The target is the Gins51 C-terminal domain-containing protein from Candidatus Verstraetearchaeota.

Target sequence: MYKKLIEIWLNEKNNKELQEIPQNFIEEMKIYLEKLKEDRESLRKLNEIEIKRVKLLLEKIIKIRKEKIVLKSIESAIDIFDEFIILLEKKTESPKRILVRILQDVSSFIGIDGKTYGPYKAEDVVSLPSQNAEVLIKRGVAIPIDRRPE

Starting minibinder sequence: SNDMKLLITLLYELMRALKQGDFEEAEEVEEIAEKELKDPEYAKDFEEEKREMKEDYEEAFEEMAKQQ

Predicted complex (target, then binder):
């Protein structure tokens, strides 16, 4: 386990992005730490030193990761409060959908209802929420075909 | 990098040797690190960790020897 901690430390230190931690690391680390904490008289002093070294290495890792987490939060992270604004601005899905014909290739996008739409090719006929359809029509990449009365 | 993998291995081997009380092997690891670590930042990292590890483990083994 100590070698894995050194590897994690140096990976964090030498990369700008927050590094991914292996899924089983937490369980393996807990087992390792529990073993070091066993109070065996013959190993007690050496285990205390190893705990000190592990703690110092963890503190180095934590410092680096927290700096990256703060930077990431500033640049582009969605915070829980951003989610509340999104919720307040999210409308209940309109029962109205508009059939449109796509005039040119359209990449995938997330609709106002939170669903993924596309990609679409020219001449595709698709049903979109009215708000999404209006954006495509305004950009000249789609035209309406049919409008169902509701 | 190759130097980062070497640093990881040398730091691990140093701790393993010191924890076993094998200070002769620890000195061999120090010599390899001085010769083979090319990146000045990695060499600095090794020296800082080495100093702290040696201080802790040498003190521990000295204390254990007094209890005989």
């Amino acid at each position: 386990m100590y070698k894995k901690l050194i590897e994690i430390w140096l990976n964090e230190k030498n990369n700008k992005e927050l590094q991914e931690i292996p899924q089983n690391f937490i369980e393996e680390m807990k087992i390792y730490l529990e073993k070091l904490k066993e109070d065996r008289e013959s190993l007690r002093k050496l285990n205390e030193i190893e705990i000190k070294r592990v703690k110092l290495l963890l503190e180095k890792i934590i410092k680096i990761r927290k700096e990256k987490i703060v930077l990431k939060s500033i640049e582009s992270a969605i915070d829980i409060f951003d989610e509340f604004i999104i919720l307040l601005e999210k409308k209940t899905e309109s029962p109205k959908r508009i059939l449109v014909r796509i005039l040119q290739d359209v990449s995938s996008f997330i609709g106002i209802d939170g669903k993924t739409y596309g990609p679409y090719k020219a001449e595709d006929v698709v049903s979109l929420p009215s708000q999404n359809a209006e954006v495509l029509i305004k950009r000249g990449v789609a035209i309406p075909i049919d409008r169902r009365p509701e | 990098s190759n130097d980062m993998k070497l640093l990881i291995t040398l730091l691990y081997e140093l701790m393993r040797a010191l924890k076993q009380g094998d200070f002769e092997e620890a000195e061999e690891v120090e010599e390899i690190a001085e010769k083979e670590l090319k990146d000045p930042e990695y060499a600095k990292d090794f020296e800082e960790e080495k100093r702290e590890m040696k201080e802790d483990y040498e003190e521990a083994f000295e204390e254990m020897a007094k209890q005989q």

Every structure and effect reported here comes from computation, not measurement.

In round 1, do Y42->H and D56->P compromise predicted binding relative to the starting design? In the binder's third helix, Y42 rests on target N14, and D56 forms salt bridges with target K52 and R53.

Prediction: No, the variant roughly matches it, and the start remains the running best. H42 makes no lasting contact, P56 leans on target I49, and binder M53 leaves target Y2. The contacts do not explain why these losses are tolerated.

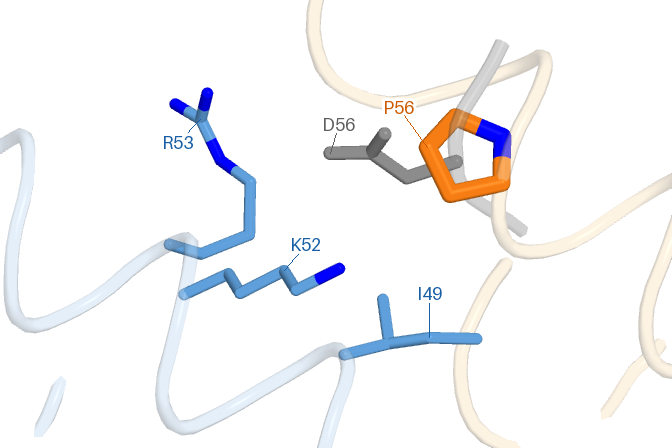
D56->P near target I49, K52 and R53, with the old side chain gray, the new one orange and target residues blue. Throughout, dashed lines are the polar contacts of just the one model drawn; the text counts only contacts that most of the models share.

In round 2, how is predicted binding affected by L7->H and D56->E? Binder L7, in the first helix, lies against target L10, while D56 pairs with target K52 and R53.

Prediction: Negatively, and the model cannot place the binder reliably. Glutamate keeps the charge, so polar histidine beside a leucine may be the problem, though the longer acid could also fit poorly.

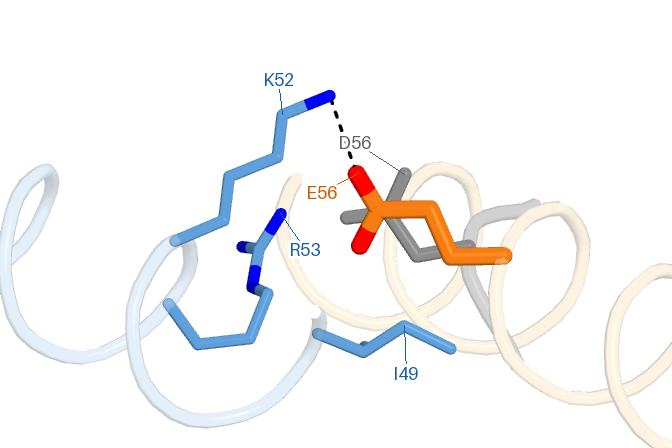
D56->E with target I49, K52 and R53.

In round 3, is the L7->D, A60->S variant a predicted upgrade or downgrade? Binder L7 touches target L10, and third-helix A60 sits against target K45 and I49.

Prediction: A large downgrade, with no trustworthy binding arrangement. Both substitutions put polar groups against hydrocarbon, where shedding water probably brings little return.

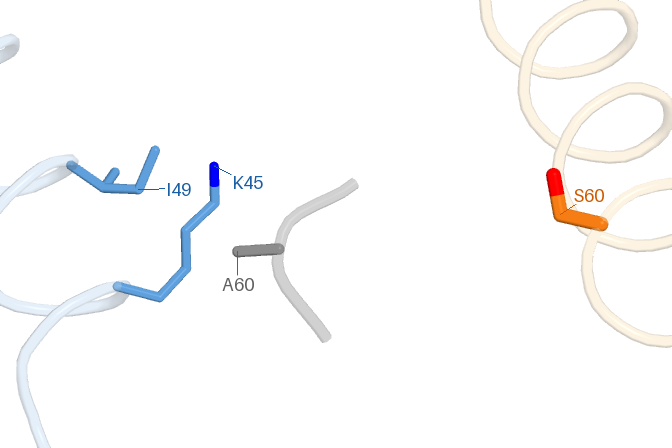
A60->S, overlaid on the earlier design's pose, with target K45 and I49.

In round 4, what do M15->Q, E52->D and E63->L do to predicted binding? The binder's first-helix M15 touches target Y2, E50 and R53, while its third-helix E52 and E63 form salt bridges with target R53 and K45, respectively.

Prediction: Nothing notable; binding holds steady, and the start is retained. Q15 keeps only target Y2, and D52 and L63 merely graze their former partners. Those two salt bridges appear dispensable.

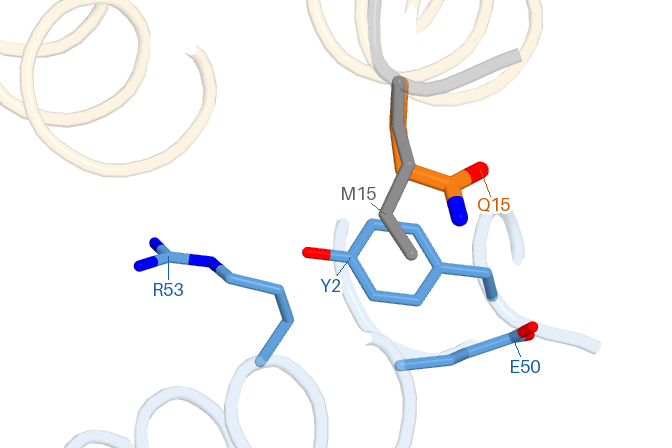
M15->Q with target Y2, E50 and R53.

In round 5, does the E52->K, M53->W variant gain or lose predicted affinity? Binder E52 pairs with target R53, and neighboring M53 touches target Y2.

Prediction: It loses affinity, and its placement becomes uncertain. Lysine may repel the target's arginine, and tryptophan may be too bulky.

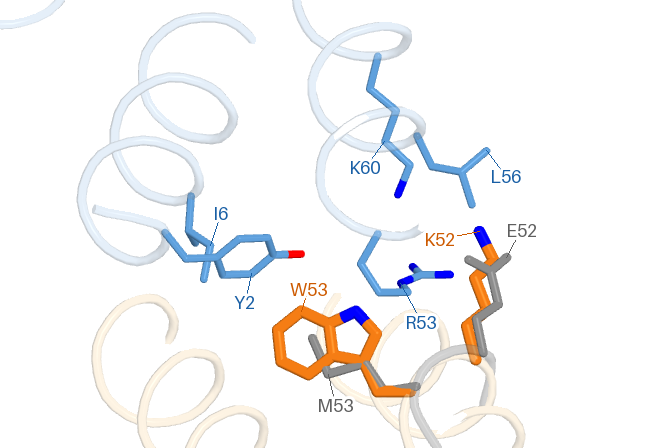
M53->W and E52->K with target Y2, I6, R53, L56 and K60.

In round 6, do M4->F, Y12->F and D56->V compromise predicted binding? In the binder's first helix, M4 covers target L10 and N14, and Y12 meets target K3; D56 pairs with target K52 and R53.

Prediction: Yes, severely, and no dependable complex emerges. Losing the aspartate is an incomplete explanation, since proline there is tolerated in round 1. A rigid ring at binder position 4 or the missing hydroxyl at 12 may contribute.

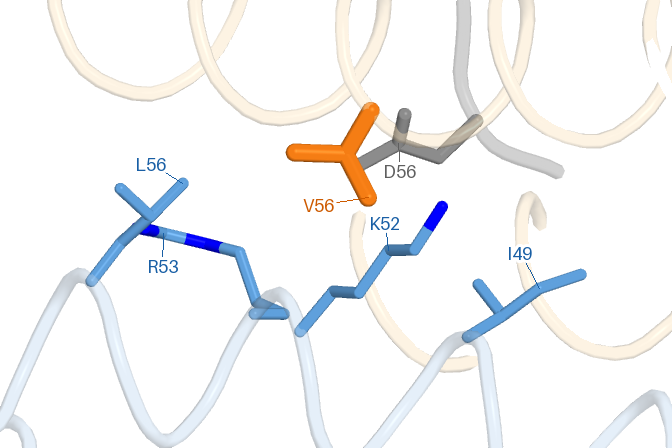
D56->V with target I49, K52, R53 and L56.

In round 7, how is predicted binding affected by Q20->A and E52->G? The binder's first-helix Q20 has no lasting target contact, and E52 forms a salt bridge with target R53.

Prediction: Positively, and both substitutions enter the running best. A20 stays clear of the target, G52 hydrogen-bonds to target R53 through its backbone, and binder K19 now nestles against target E50. Removing a side chain may let the arginine reach the backbone, though alanine could also help by stabilizing its helix.

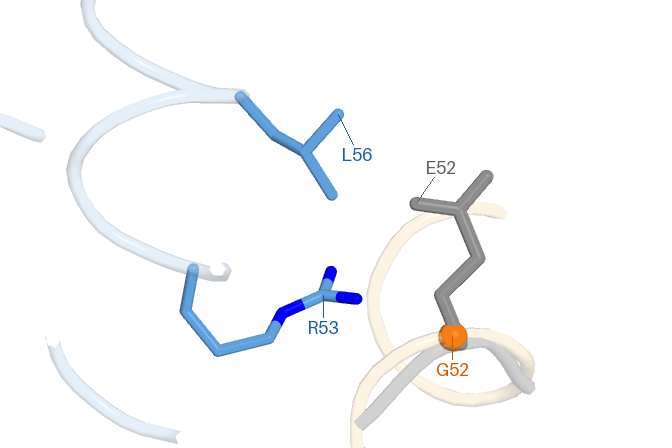
E52->G with target R53 and L56.

In round 8, is the T9->D, M15->H variant a predicted upgrade or downgrade? In the binder's first helix, T9 only brushes target K3, while M15 touches target Y2, E50 and R53.

Prediction: An upgrade, and both are carried forward. D9 forms a salt bridge with target K3, and H15 keeps target Y2 and E50 but leaves R53. The new charge pair is a plausible cause, though the ring may share the credit.

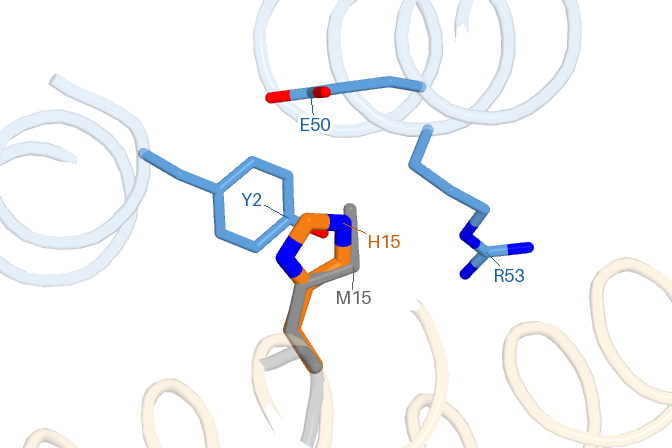
M15->H with target Y2, E50 and R53.

In round 9, what do E49->P and Y57->I do to predicted binding? In the binder's third helix, E49 lies on target W9 and pairs with target R53 and K60, while Y57 covers target L46 and I49.

Prediction: They weaken it greatly, leaving the binder's position unresolved. Proline removes the charge and may bend the helix, while isoleucine probably covers less of the hydrophobic patch.

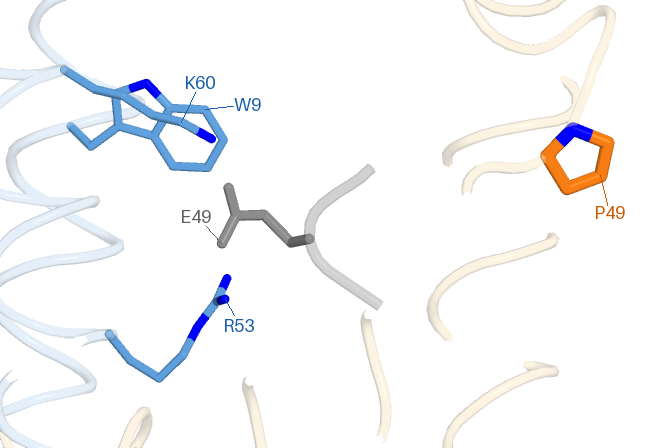
E49->P, overlaid on the earlier design's pose, with target W9, R53 and K60.

In round 10, does the Y12->V, H15->I, Y42->Q variant gain or lose predicted affinity? Binder Y12 touches target K3, H15 meets target Y2 and E50, and Y42 rests on and hydrogen-bonds to target N14.

Prediction: It loses affinity. V12 still reaches target K3, I15 keeps only target Y2, and Q42 disengages. Binder D9 loses its salt bridge, and binder K19 its close packing on target E50. Two beta-branched residues, which helices disfavor, may unsettle the first helix.

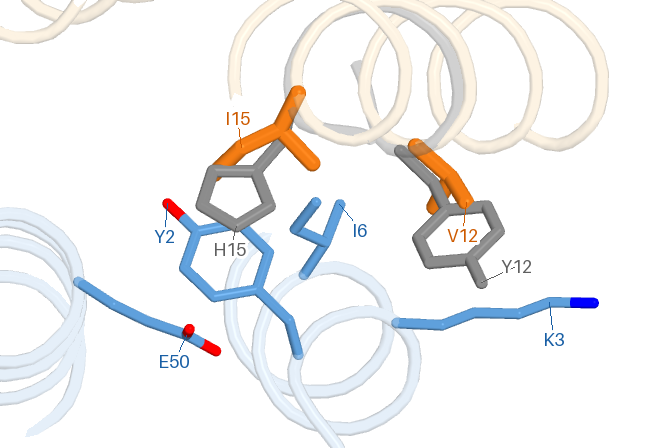
Y12->V and H15->I with target Y2, K3, I6 and E50.

In round 11, do K19->M and G52->A compromise predicted binding relative to the running best? The binder's first-helix K19 packs and pairs with target E50, and the G52 backbone bonds to target R53.

Prediction: Yes, they compromise it. M19 only skims target L46 and E50, A52 hardly reaches target R53, and binder D45 no longer packs against target W9. Losing a salt bridge and a hydrogen bond together probably accounts for the decline.

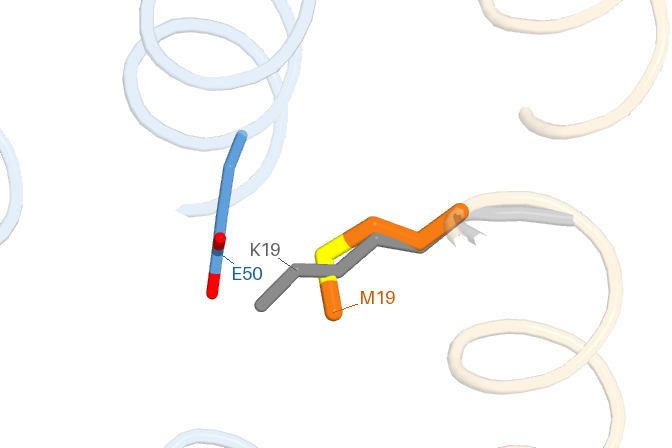
K19->M with target E50.

In round 12, how is predicted binding affected by I8->K and Y57->V? The binder's first-helix I8 nestles among target K3, I6, E7 and L10, and Y57 covers target L46 and I49.

Prediction: Very negatively, with no reliable docking. Lysine brings charge into a partly hydrophobic site, and valine is probably too short to replace tyrosine.

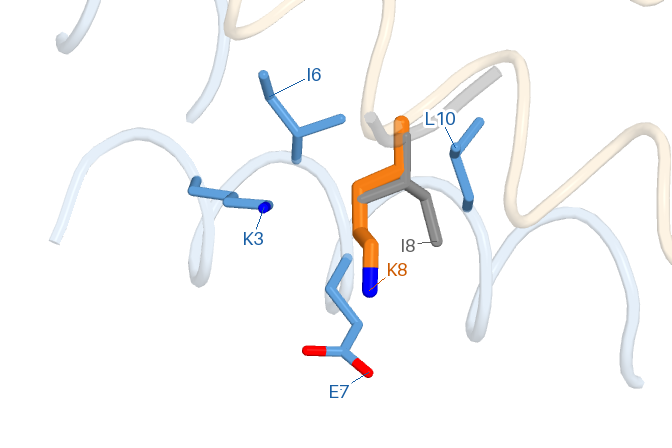
I8->K with target K3, I6, E7 and L10.

In round 13, is the E49->Y, Y57->H variant a predicted upgrade or downgrade? Binder E49 engages target W9, R53 and K60, and Y57 lies across target L46 and I49.

Prediction: A steep downgrade, with the complex left uncertain. Tyrosine cannot replace the glutamate's salt bridges, and histidine is probably a poor cover for aliphatic side chains.

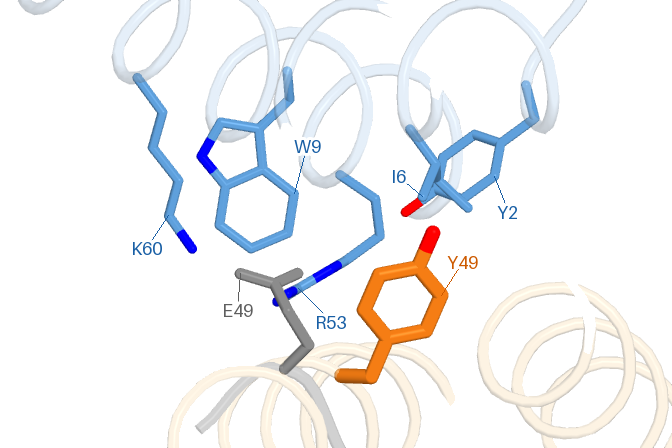
E49->Y, overlaid on the earlier design's pose, with target Y2, I6, W9, R53 and K60.

In round 14, what do H15->L and Y57->H do to predicted binding? Binder H15 touches target Y2 and E50, and Y57 touches target L46 and I49.

Prediction: They weaken it. L15 adds target I49 and R53, but H57 holds only target I49. Elsewhere, binder K19 trades packing on target E50 for a hydrogen bond to target N47, and binder M4 and Y42 stop packing on target N14. Fresh contacts apparently fail to offset the losses. The drop is milder than in round 13, suggesting that E49 or L15 cushions it.

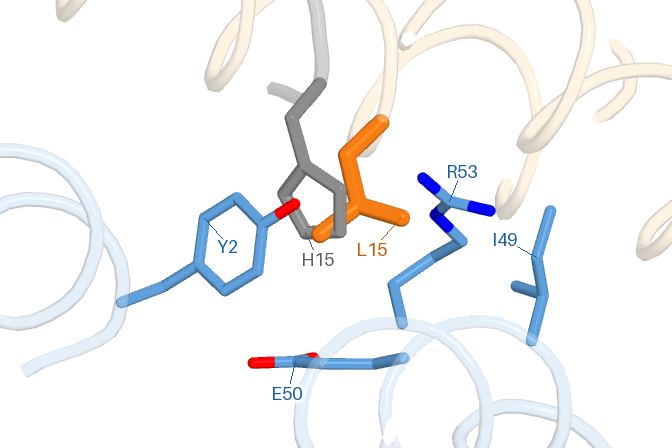
H15->L with target Y2, I49, E50 and R53.

In round 15, does the K19->M, Y57->R variant gain or lose predicted affinity? Binder K19 pairs with target E50, beside Y57 on target L46 and I49.

Prediction: It loses a great deal. M19 shifts onto target L46 and I49, R57 keeps only target I49, and binder M64 leaves target L46. Binder E59 gains a salt bridge with target K52, but this seems too little to repay a lost charge pair and an arginine on a greasy patch.

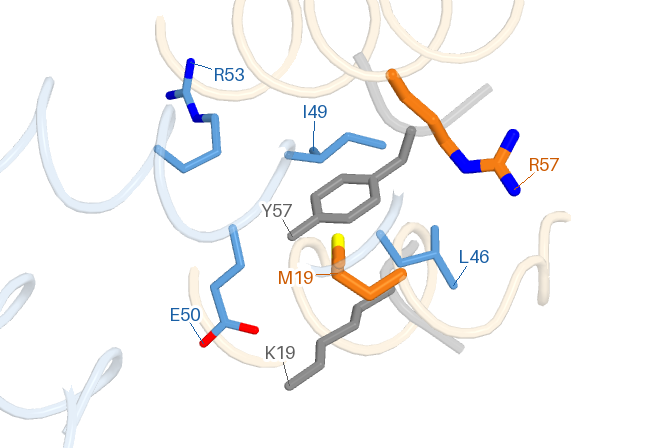
K19->M and Y57->R with target L46, I49, E50 and R53.

In round 16, do L7->W and Y57->F compromise predicted binding? Binder L7 meets target L10, and Y57 covers target L46 and I49.

Prediction: Yes, badly, and the model finds no convincing placement. Tryptophan may crowd the target's leucine, or the tyrosine hydroxyl may matter; this pairing cannot separate the two.

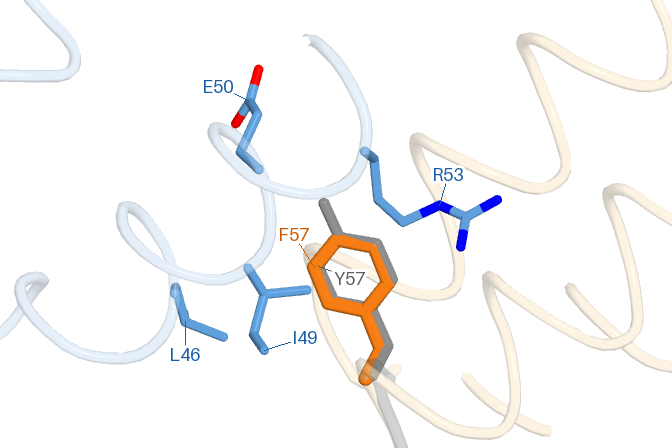
Y57->F with target L46, I49, E50 and R53.

In round 17, how is predicted binding affected by H15->M and G52->Y? Binder H15 touches target Y2 and E50, and G52 offers its backbone to target R53.

Prediction: Negatively. M15 regains target R53, but Y52 only grazes that arginine, and the backbone bond disappears. As with alanine, a side chain at binder position 52 may obstruct the approach, though losing the histidine could also count.

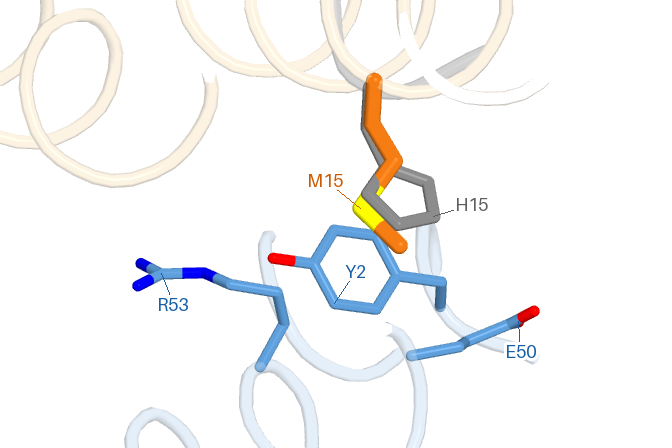
H15->M with target Y2, E50 and R53.

In round 18, is the H15->F, Y42->F, F61->Y variant a predicted upgrade or downgrade? Binder H15 meets target Y2 and E50, Y42 rests on and hydrogen-bonds to target N14, and third-helix F61 touches target L46.

Prediction: An upgrade, and all three are kept. Each ring retains its packing partners, although F42 gives up the hydrogen bond. Phenylalanine may suit target Y2 better than histidine does, but the contacts do not reveal which substitution helps.

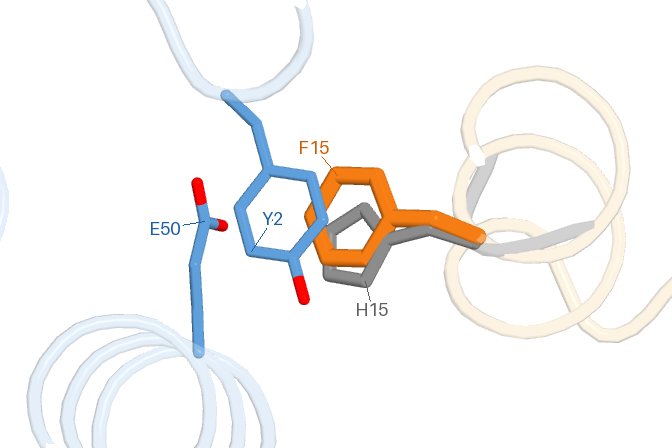
H15->F with target Y2 and E50.

The best design overall carries T9->D, M15->F, Q20->A, Y42->F, E52->G and F61->Y. It is predicted to bind far better than the start, with a confidently modelled interface.

Final sequence: SNDMKLLIDLLYELFRALKAGDFEEAEEVEEIAEKELKDPEFAKDFEEEKRGMKEDYEEAYEEMAKQQ

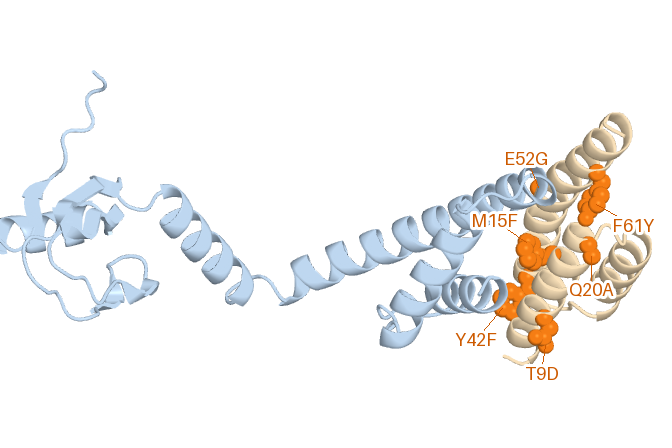
The final complex, with the target pale blue, the binder pale orange and side chains that differ from the start as orange spheres.

The predictions favor two hydrophobic contact areas with matched charges around them, although every substitution is judged in company. The binder's first helix lays nonpolar M4, L7, I8 and L11 over target I6 and L10, with aromatic Y12 on target K3 and F15 on target Y2. Its third helix covers target L46 and I49 with Y57, small A60, Y61 and M64, and sets F42 against target N14.

The favored design also offers acidic D9 to target K3, D45 to target K13, E49 to target R53 and K60, and D56 to target K52 and R53. Basic K19 meets target E50, and glycine at binder position 52 leaves the backbone open to target R53.

The predictions argue against replacing binder Y57 or L7, since every variant that does so fares worse. They also discourage charge at binder position 8, losing the charges of E49 or K19, and restoring a side chain at position 52.